# A nanobody against ribosomal protein L9

One glutamate stood out on our target, the 50S ribosomal protein L9 of Lactococcus. It projected from a helix, and the starting nanobody surrounded it with side chains from both framework and CDR3.

Target sequence: MAKVATAAALSEVKGQAKAKEKEEAELLAEAKALKEVLEKEDTVVEIKMKVGQTGHTFGAVDKADIAKALKSKFNLKLDKRKIQLINKIQALGTKDVPVKLHRDVTAVVKVKISEA

Starting nanobody: QVQLQESGGGLVQAGGSLRLSCAASGRTSDIVLYGWFRKAPGKEREFVAAILRTDDNTYYADSVKGRFAFSRDNAKNTVYLQMNSLKPEDTAVYYCVAISVDADPDSDNTVKSYWGQGTQVTVSS

This is the structural model for those sequences.
């Protein structure tokens, strides 16, 4: 495009980029606030499992189970792919589970597996 | 979808107190978290406090910790920020924010937010 013919277009593109940058900074700050509250020591998502002989669980807790629990407890309607669980959980106890809220924000949520 | 209306701002002397209110309407059942942010002239907007909709866990910016108390009344869809021991540096427009989270498989950002129009707090020395 000719330099003169695009002067108004260049000004508009610069304004749109600055507005988008401000919007992105706002979303980041909001995601960080949510992370901080979810990471409070008393914030725990509980999932109950059946336990067999010697205390071993029947089955395992996967990303889908955690997503369902997060929706139930906090109304966090997350796609399970945002839950960064490497291995399914097959034991009672509390596990730290990273949950991606934003490109640059991951909240570590405490998931407590307890006996049903 | 969610509308927020702040109230309770005003002029107060240093050391004084104000109570901000934020009434939510619309699809309030989708809210995960309420927050307060503030904007002072010449400064970037800064986080003040947050509270989960479904339990009492709160988080405060270091600059207000111990002086501000955030509370929630879900029956009234209203949240409150009790501001004590106010300082001139607390002078700002205070914004109530409601945050929801929805899955979008094509988006890096799951957070959606709704903002009030703001209420002015002025603390004189």
């Amino acid at each position: 495009m000719a330099k003169v013919a695009t002067a108004a277009a260049l000004s508009e593109v610069k304004g749109q980029a600055k507005a988008k940058e401000k919007e992105e900074a706002e979303l980041l700050a909001e995601a960080k606030a949510l992370k901080e509250v979810l990471e409070k020591e008393d914030t725990v998502v509980e999932i109950k499992m059946k336990v067999g002989q010697t205390g071993h669980t029947f089955g395992a807790v996967d990303k889908a189970d955690i997503a369902k629990a997060l929706k139930s407890k906090f109304n966090l309607k997350l796609d399970k792919r945002k839950i960064q669980l490497i291995n399914k959980i097959q034991a009672l106890g509390t596990k730290d589970v990273p949950v991606k809220l934003h490109r640059d924000v991951t909240a570590v949520v405490k998931v407590k597996i307890s006996e049903a | 979808q969610v509308q927020l209306q702040e109230s309770g701002g005003g002029l107060v002397q240093a050391g004084g107190s104000l109570r901000l209110s934020c009434a939510a309407s619309g699809r309030t059942s989708d809210i995960v978290l309420y927050g307060w942010f503030r904007k002072a002239p010449g400064k970037e907007r800064e986080f003040v406090a947050a509270i989960l909709r479904t339990d009492d866990n709160t988080y405060y910016a270091d600059s207000v910790k111990g002086r501000f108390a955030f509370s929630r009344d879900n029956a009234k869809n209203t949240v409150y920020l009790q501001m004590n021991s106010l300082k001139p540096e607390d002078t700002a427009v205070y914004y109530c924010v409601a945050i929801s989270v929805d899955a979008d498989p094509d988006s890096d950002n799951t957070v959606k937010s709704y903002w009030g129009q703001g209420t002015q707090v002025t603390v004189s020395s």

Every structure and outcome here was a model's prediction about the interface, and none was measured in a lab. Numbering ran sequentially along each chain, without an antibody scheme.

That glutamate was E30, and the binder's F37, I99, S113 and W115 all met it. Beyond it, the target offered a hydrophobic patch around L34, V37 and F74, and a loop from N75 to D79. Each design made one or more swaps in the best nanobody so far, which we called the reference.

1. We began with V101A in CDR3, where the valine had rested against the target's L76 and L78. Predicted affinity decreased sharply, and the nanobody could not be placed with confidence. Alanine was probably too small to cover those leucines.

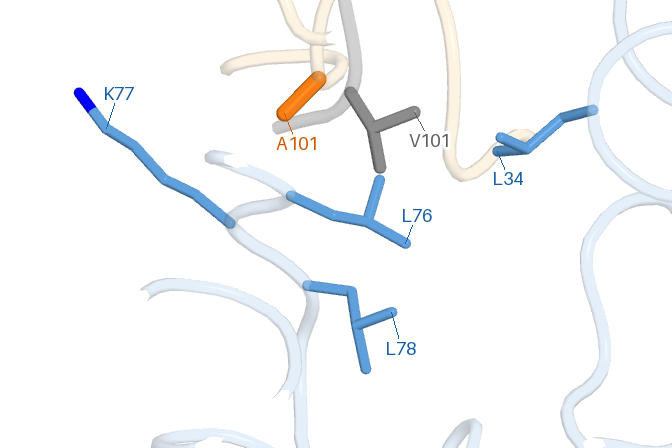
V101A beside target L76, K77 and L78, with the old side chain gray, the new one orange and target residues blue. The close-ups each come from a single predicted structure, whose polar contacts are dashed; the discussion ignores those that don't recur across predictions.

2. N57R replaced a CDR2 asparagine that lay against target K40 and hydrogen-bonded to T43. This design was far inferior by the score and had no reliable binding mode. A long arginine may have been unable to reproduce that short polar contact.

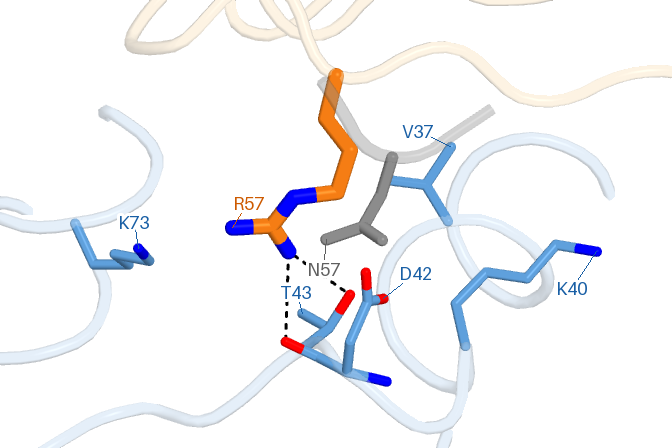
N57R with target K40, D42 and T43.

3. Next came L52R/V97N/I99M/S113A. In CDR2, L52 had contacted target V37 and F74. In CDR3, V97 had grazed target E30, I99 had leaned on it and S113 had hydrogen-bonded to it. Predicted affinity decreased steeply, leaving the pose uncertain. A charge in the hydrophobic patch was a plausible cause, though no swap was isolated.

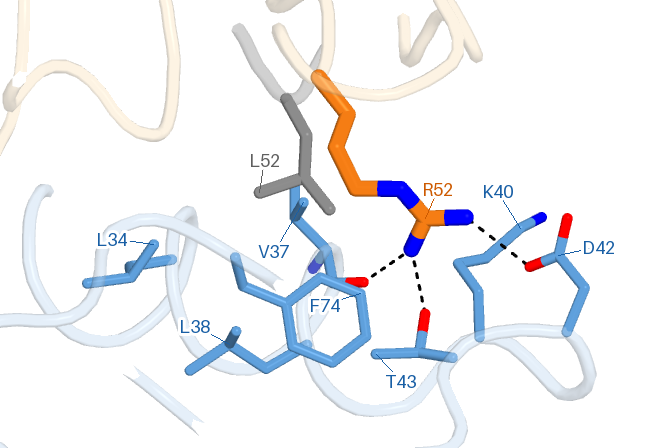
L52R with target V37, L38 and F74.

4. S113T added a methyl group to the CDR3 serine that hydrogen-bonded to target E30. By the score it was far inferior, and no convincing complex emerged. Threonine kept the hydroxyl, so its branch may have crowded a tight spot.

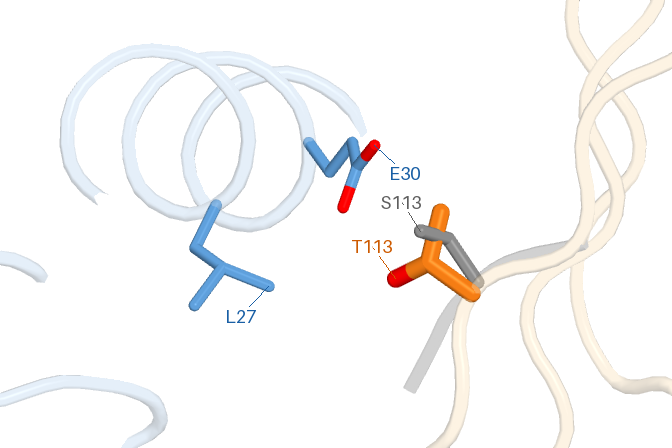
S113T laid onto the earlier pose, with target L27 and E30.

5. V101I lengthened the CDR3 valine beside target L76 and L78. We saw a large decrease in predicted affinity and no dependable pose. With both alanine and isoleucine disfavored, the position seemed closely fitted to valine.

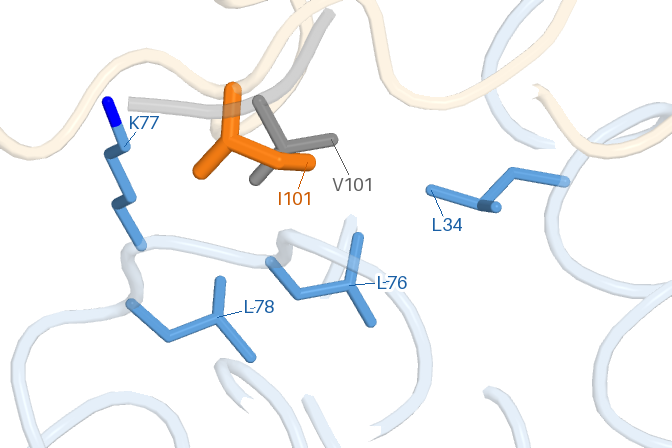
V101I with target L34, L76 and L78.

6. L33I/T54I/T58W/D108E spanned all three CDRs. L33 had contacted target L34 and V37, and T54 had hydrogen-bonded to the backbone of target K73. T58 and D108 had used their own backbones to bond to target K40 and R103, respectively. The combination was far inferior by the score. With its placement unresolved, the contacts could not identify the cause.

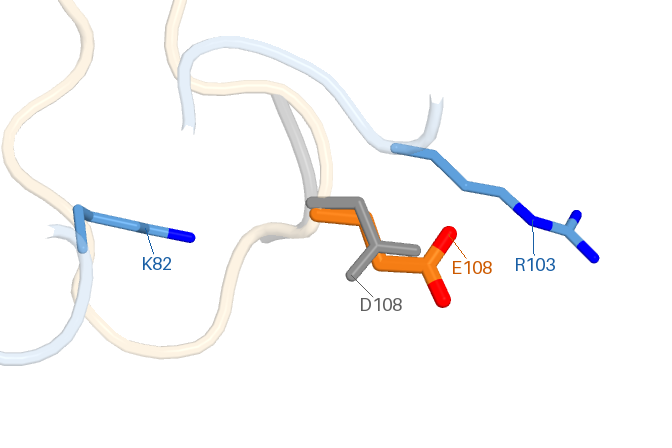
D108E with target K82 and R103.

7. T54N changed only the CDR2 threonine that bonded to the backbone of target K73. Predicted affinity increased, and this design became the reference. Asparagine made the same hydrogen bond, so the contacts did not explain the gain, although its amide may have offered better geometry.

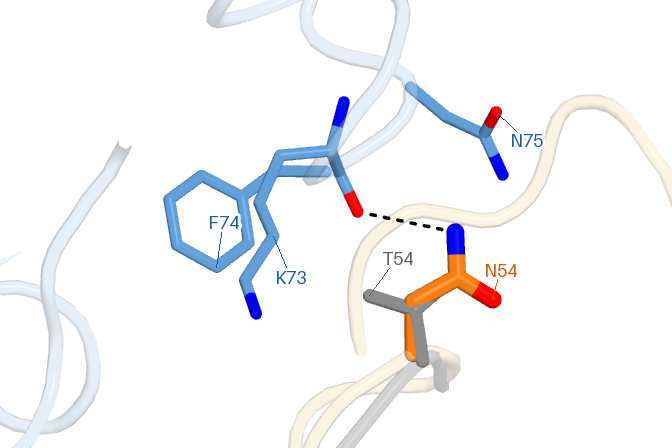
T54N with target K73, F74 and N75.

8. Y59Q replaced a CDR2 tyrosine lying against target E36. Predicted affinity was essentially unchanged, and the reference kept its tyrosine. Glutamine also reached E36, suggesting that this contact did not require an aromatic ring.

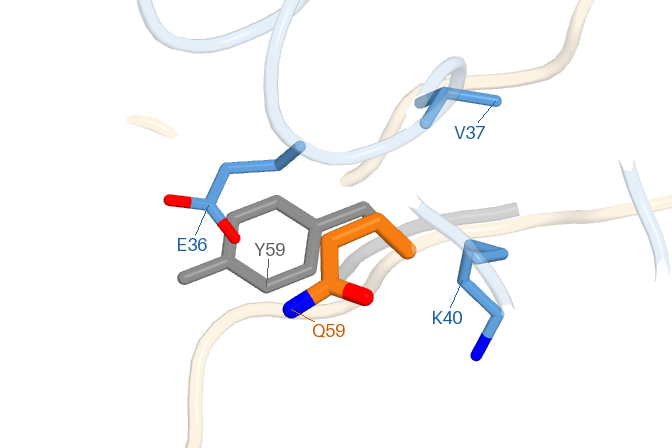
Y59Q with target E36, V37 and K40.

9. N57Y put a ring where the CDR2 asparagine had met target K40 and T43. The result was far inferior by the score, with no trustworthy pose. Since neutral tyrosine fared like arginine, bulk or the loss of the amide seemed a likelier explanation than charge alone.

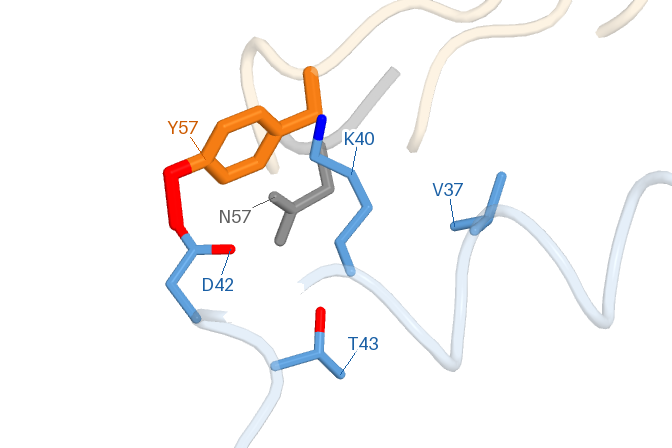
N57Y with target K40, D42 and T43.

10. In S29T/A50L/D102L/S107W, the CDR1 and CDR3 serines had bonded through their backbones to target N75 and K82, respectively. A50 in CDR2 had brushed target A33 and V37, and D102 in CDR3 had just reached target K77. Predicted affinity decreased greatly, and the complex was poorly defined. Added bulk may have interfered, but we could not say where.

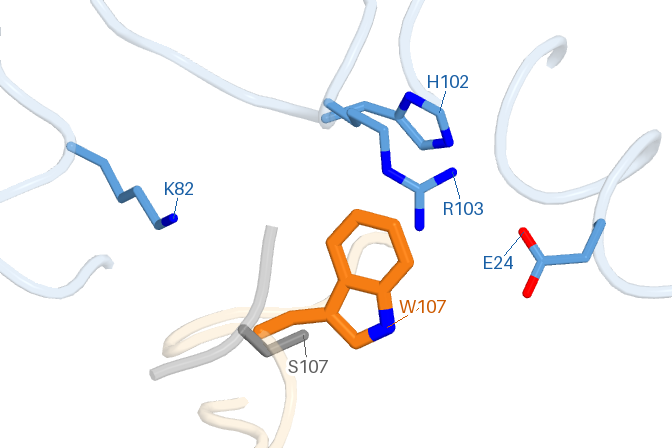
S107W with target K82, H102 and R103.

11. I99L moved a branch on the CDR3 side chain that leaned on target E30. It was superior by the score and joined T54N in the reference. Leucine still lay against E30, so the likely advantage was shape, perhaps a better fit along the glutamate's methylene groups.

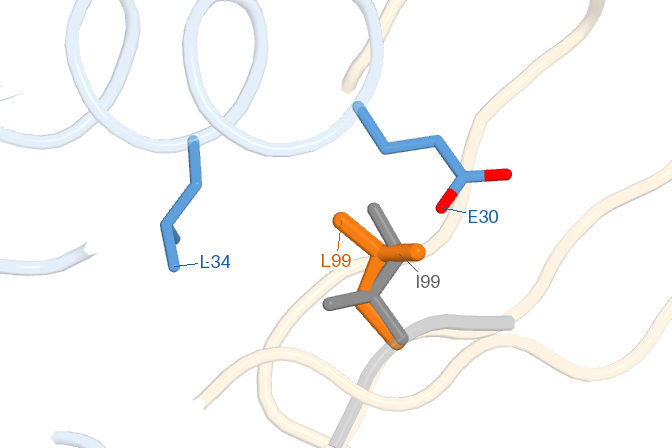
I99L with target E30 and L34.

12. Y59K gave a positive charge to the CDR2 position touching target E36. A large decrease in predicted affinity followed, with no credible pose. Lysine might have paired with E36, but target K40 was also close. Repulsion there could explain why neutral glutamine had been tolerated and lysine was not.

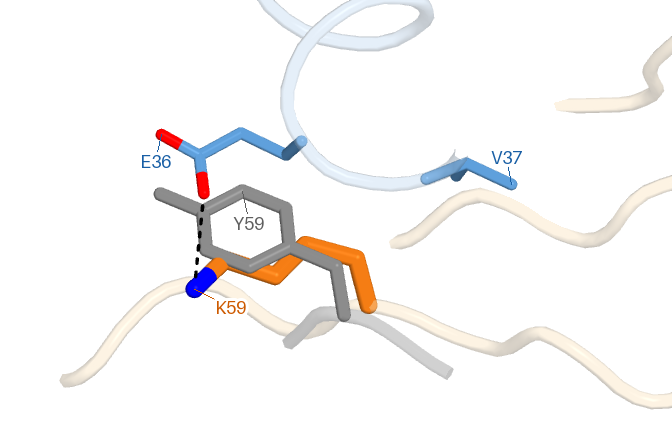
Y59K with target E36 and V37.

13. L33A trimmed the CDR1 leucine that sat against target L34 and V37. The design was far inferior by the score, and its placement was uncertain. In this background, the lost hydrophobic contact probably went uncompensated.

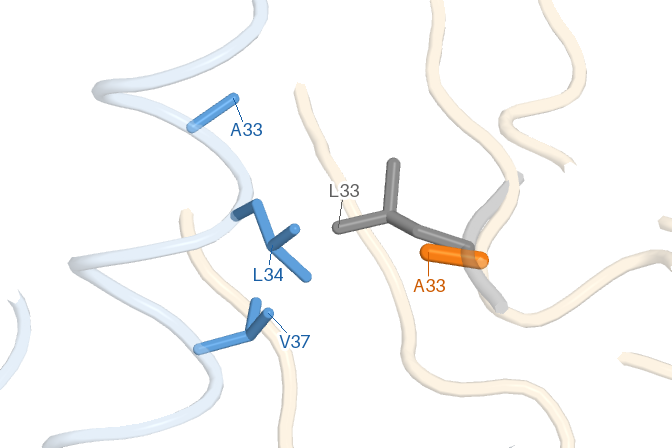
L33A laid onto the earlier pose, with target A33, L34 and V37.

14. N54T/N57K/N109D/S113G altered CDR2 and CDR3. N54 had bonded to target K73, N57 to target D42 and T43, and S113 to target E30, while N109 had touched target H102. Predicted affinity decreased, and the reference stood. T54 kept the K73 bond and met target F74, K57 formed a salt bridge with D42, D109 shifted to target L27, and G113 bonded to E30 through its backbone. Elsewhere, the binder's R45 and Y59 gained packing, while its V32, L33 and L52 lost some. Those losses and the missing T43 bond may have outweighed the gains, and the favorable T54N had also been undone.

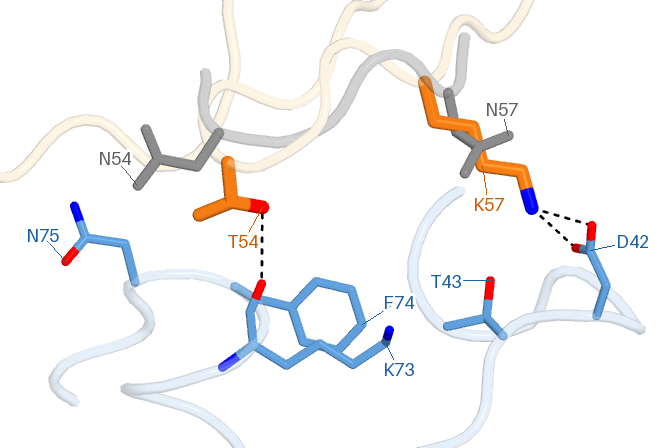
N57K and N54T with target D42, T43, K73 and F74, the old binder laid onto the new pose.

15. I51K/L52I/R53Y/S107T centered on CDR2. I51 had no lasting target contact, L52 had covered target V37, L38 and F74, and R53 had skimmed target N75. In CDR3, the S107 backbone had bonded to target K82. This set was far inferior by the score and gave no clear binding mode. Reshaping L52 was one possible cause among the four swaps.

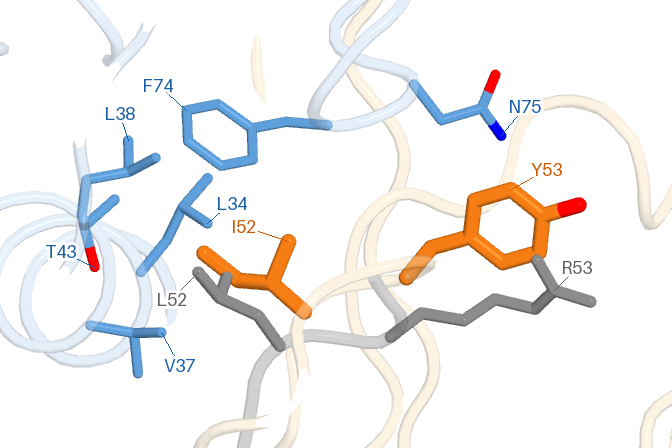
L52I and R53Y with target V37, L38, F74 and N75.

16. L33A/R53A/D102T/S113G reached across the CDRs. L33 had pressed on target L34 and V37, R53 and D102 had lightly touched target N75 and K77, and S113 had bonded to target E30. Predicted affinity increased, and all four swaps entered the reference. A33 only grazed the leucine's old partners, A53 had no lasting contact, T102 still brushed K77, and G113 held E30 through its backbone. The binder's V32, F37 and A50 gained packing on target L34, A33 and V37, respectively, although L52 lost target L38 and N54 lost its bond to target K73. Smaller side chains may have let the nanobody settle against the helix, compensating for an alanine that had been costly alone. No single swap could take the credit.

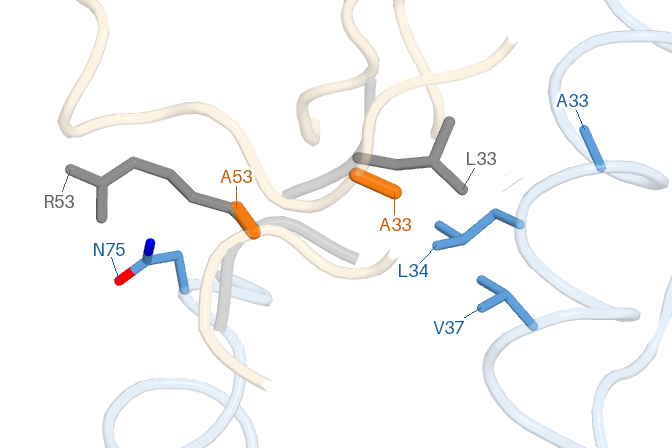
L33A and R53A with target A33, L34, V37 and N75.

17. Then came I31V/N57S/P105G/K112S. In CDR1, the I31 backbone had bonded to target N75, and in CDR2, N57 had engaged target K40, D42 and T43. In CDR3, P105 had rested on target D79 and R81, while K112 had grazed target E30. Predicted affinity decreased sharply, with no reliable pose. Shortening N57 or loosening the loop with glycine could each have contributed.

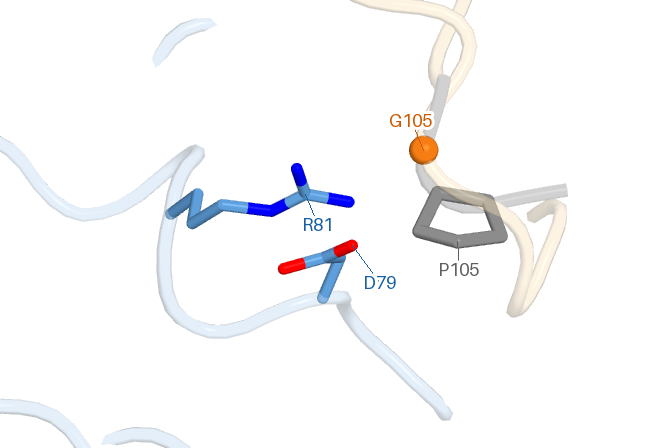
P105G with target D79 and R81.

18. N57Y/Y59D/L99Q/T110M changed CDR2 and CDR3 together. N57 had met target K40, D42 and T43, Y59 had lain along target E36, V37 and K40, and L99 had covered target E30 and L34. T110 had touched target L78 and paired backbones with target L101. The design was far inferior by the score and could not be confidently placed. N57Y had already been costly alone, but its share here was unknown.

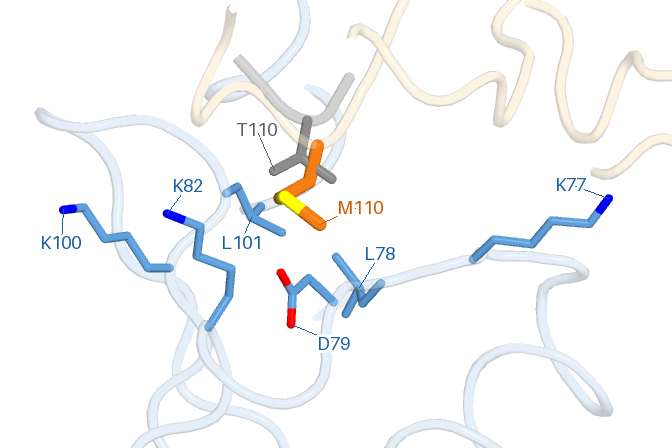
T110M with target L78, K82 and L101.

The best overall was design 16, which carried L33A/R53A/T54N/I99L/D102T/S113G. It was far superior to the start by the score, and its interface was predicted with confidence.

Final nanobody: QVQLQESGGGLVQAGGSLRLSCAASGRTSDIVAYGWFRKAPGKEREFVAAILANDDNTYYADSVKGRFAFSRDNAKNTVYLQMNSLKPEDTAVYYCVALSVTADPDSDNTVKGYWGQGTQVTVSS

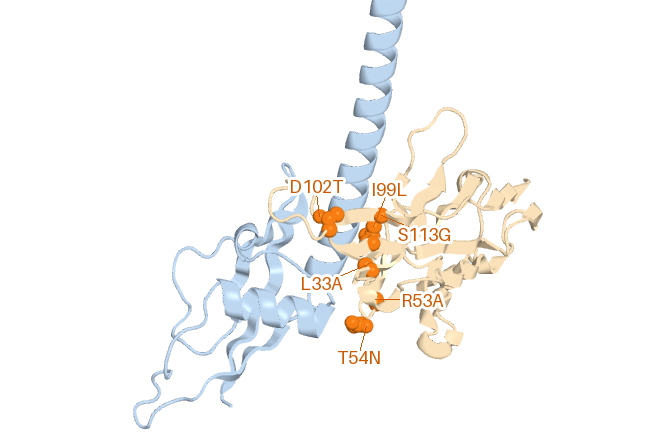
The whole final complex, with the target pale blue, the binder pale orange and side chains that differ from the start as orange spheres.

So what did this target want? Around its E30, the predictions favored leucine at binder position 99 and a small residue, serine or glycine, at 113, beside a hydrogen bond from the unchanged W115. Its hydrophobic patch was covered by the binder's nonpolar V32, A50, L52 and V111, and its L76 was best matched by valine at binder position 101. In CDR2, the predictions favored asparagine at 54 and 57, and accepted neutral tyrosine or glutamine at 59. Backbone hydrogen bonds tied CDR1 to target N75, and CDR3 to target K82, L101 and R103.

On the binder, the predictions argued against resizing V101, branching at 113, large side chains at 57 and lysine at 59. They disfavored trimming L33 alone, and accepted it only in a combination where neighboring residues took over its contacts.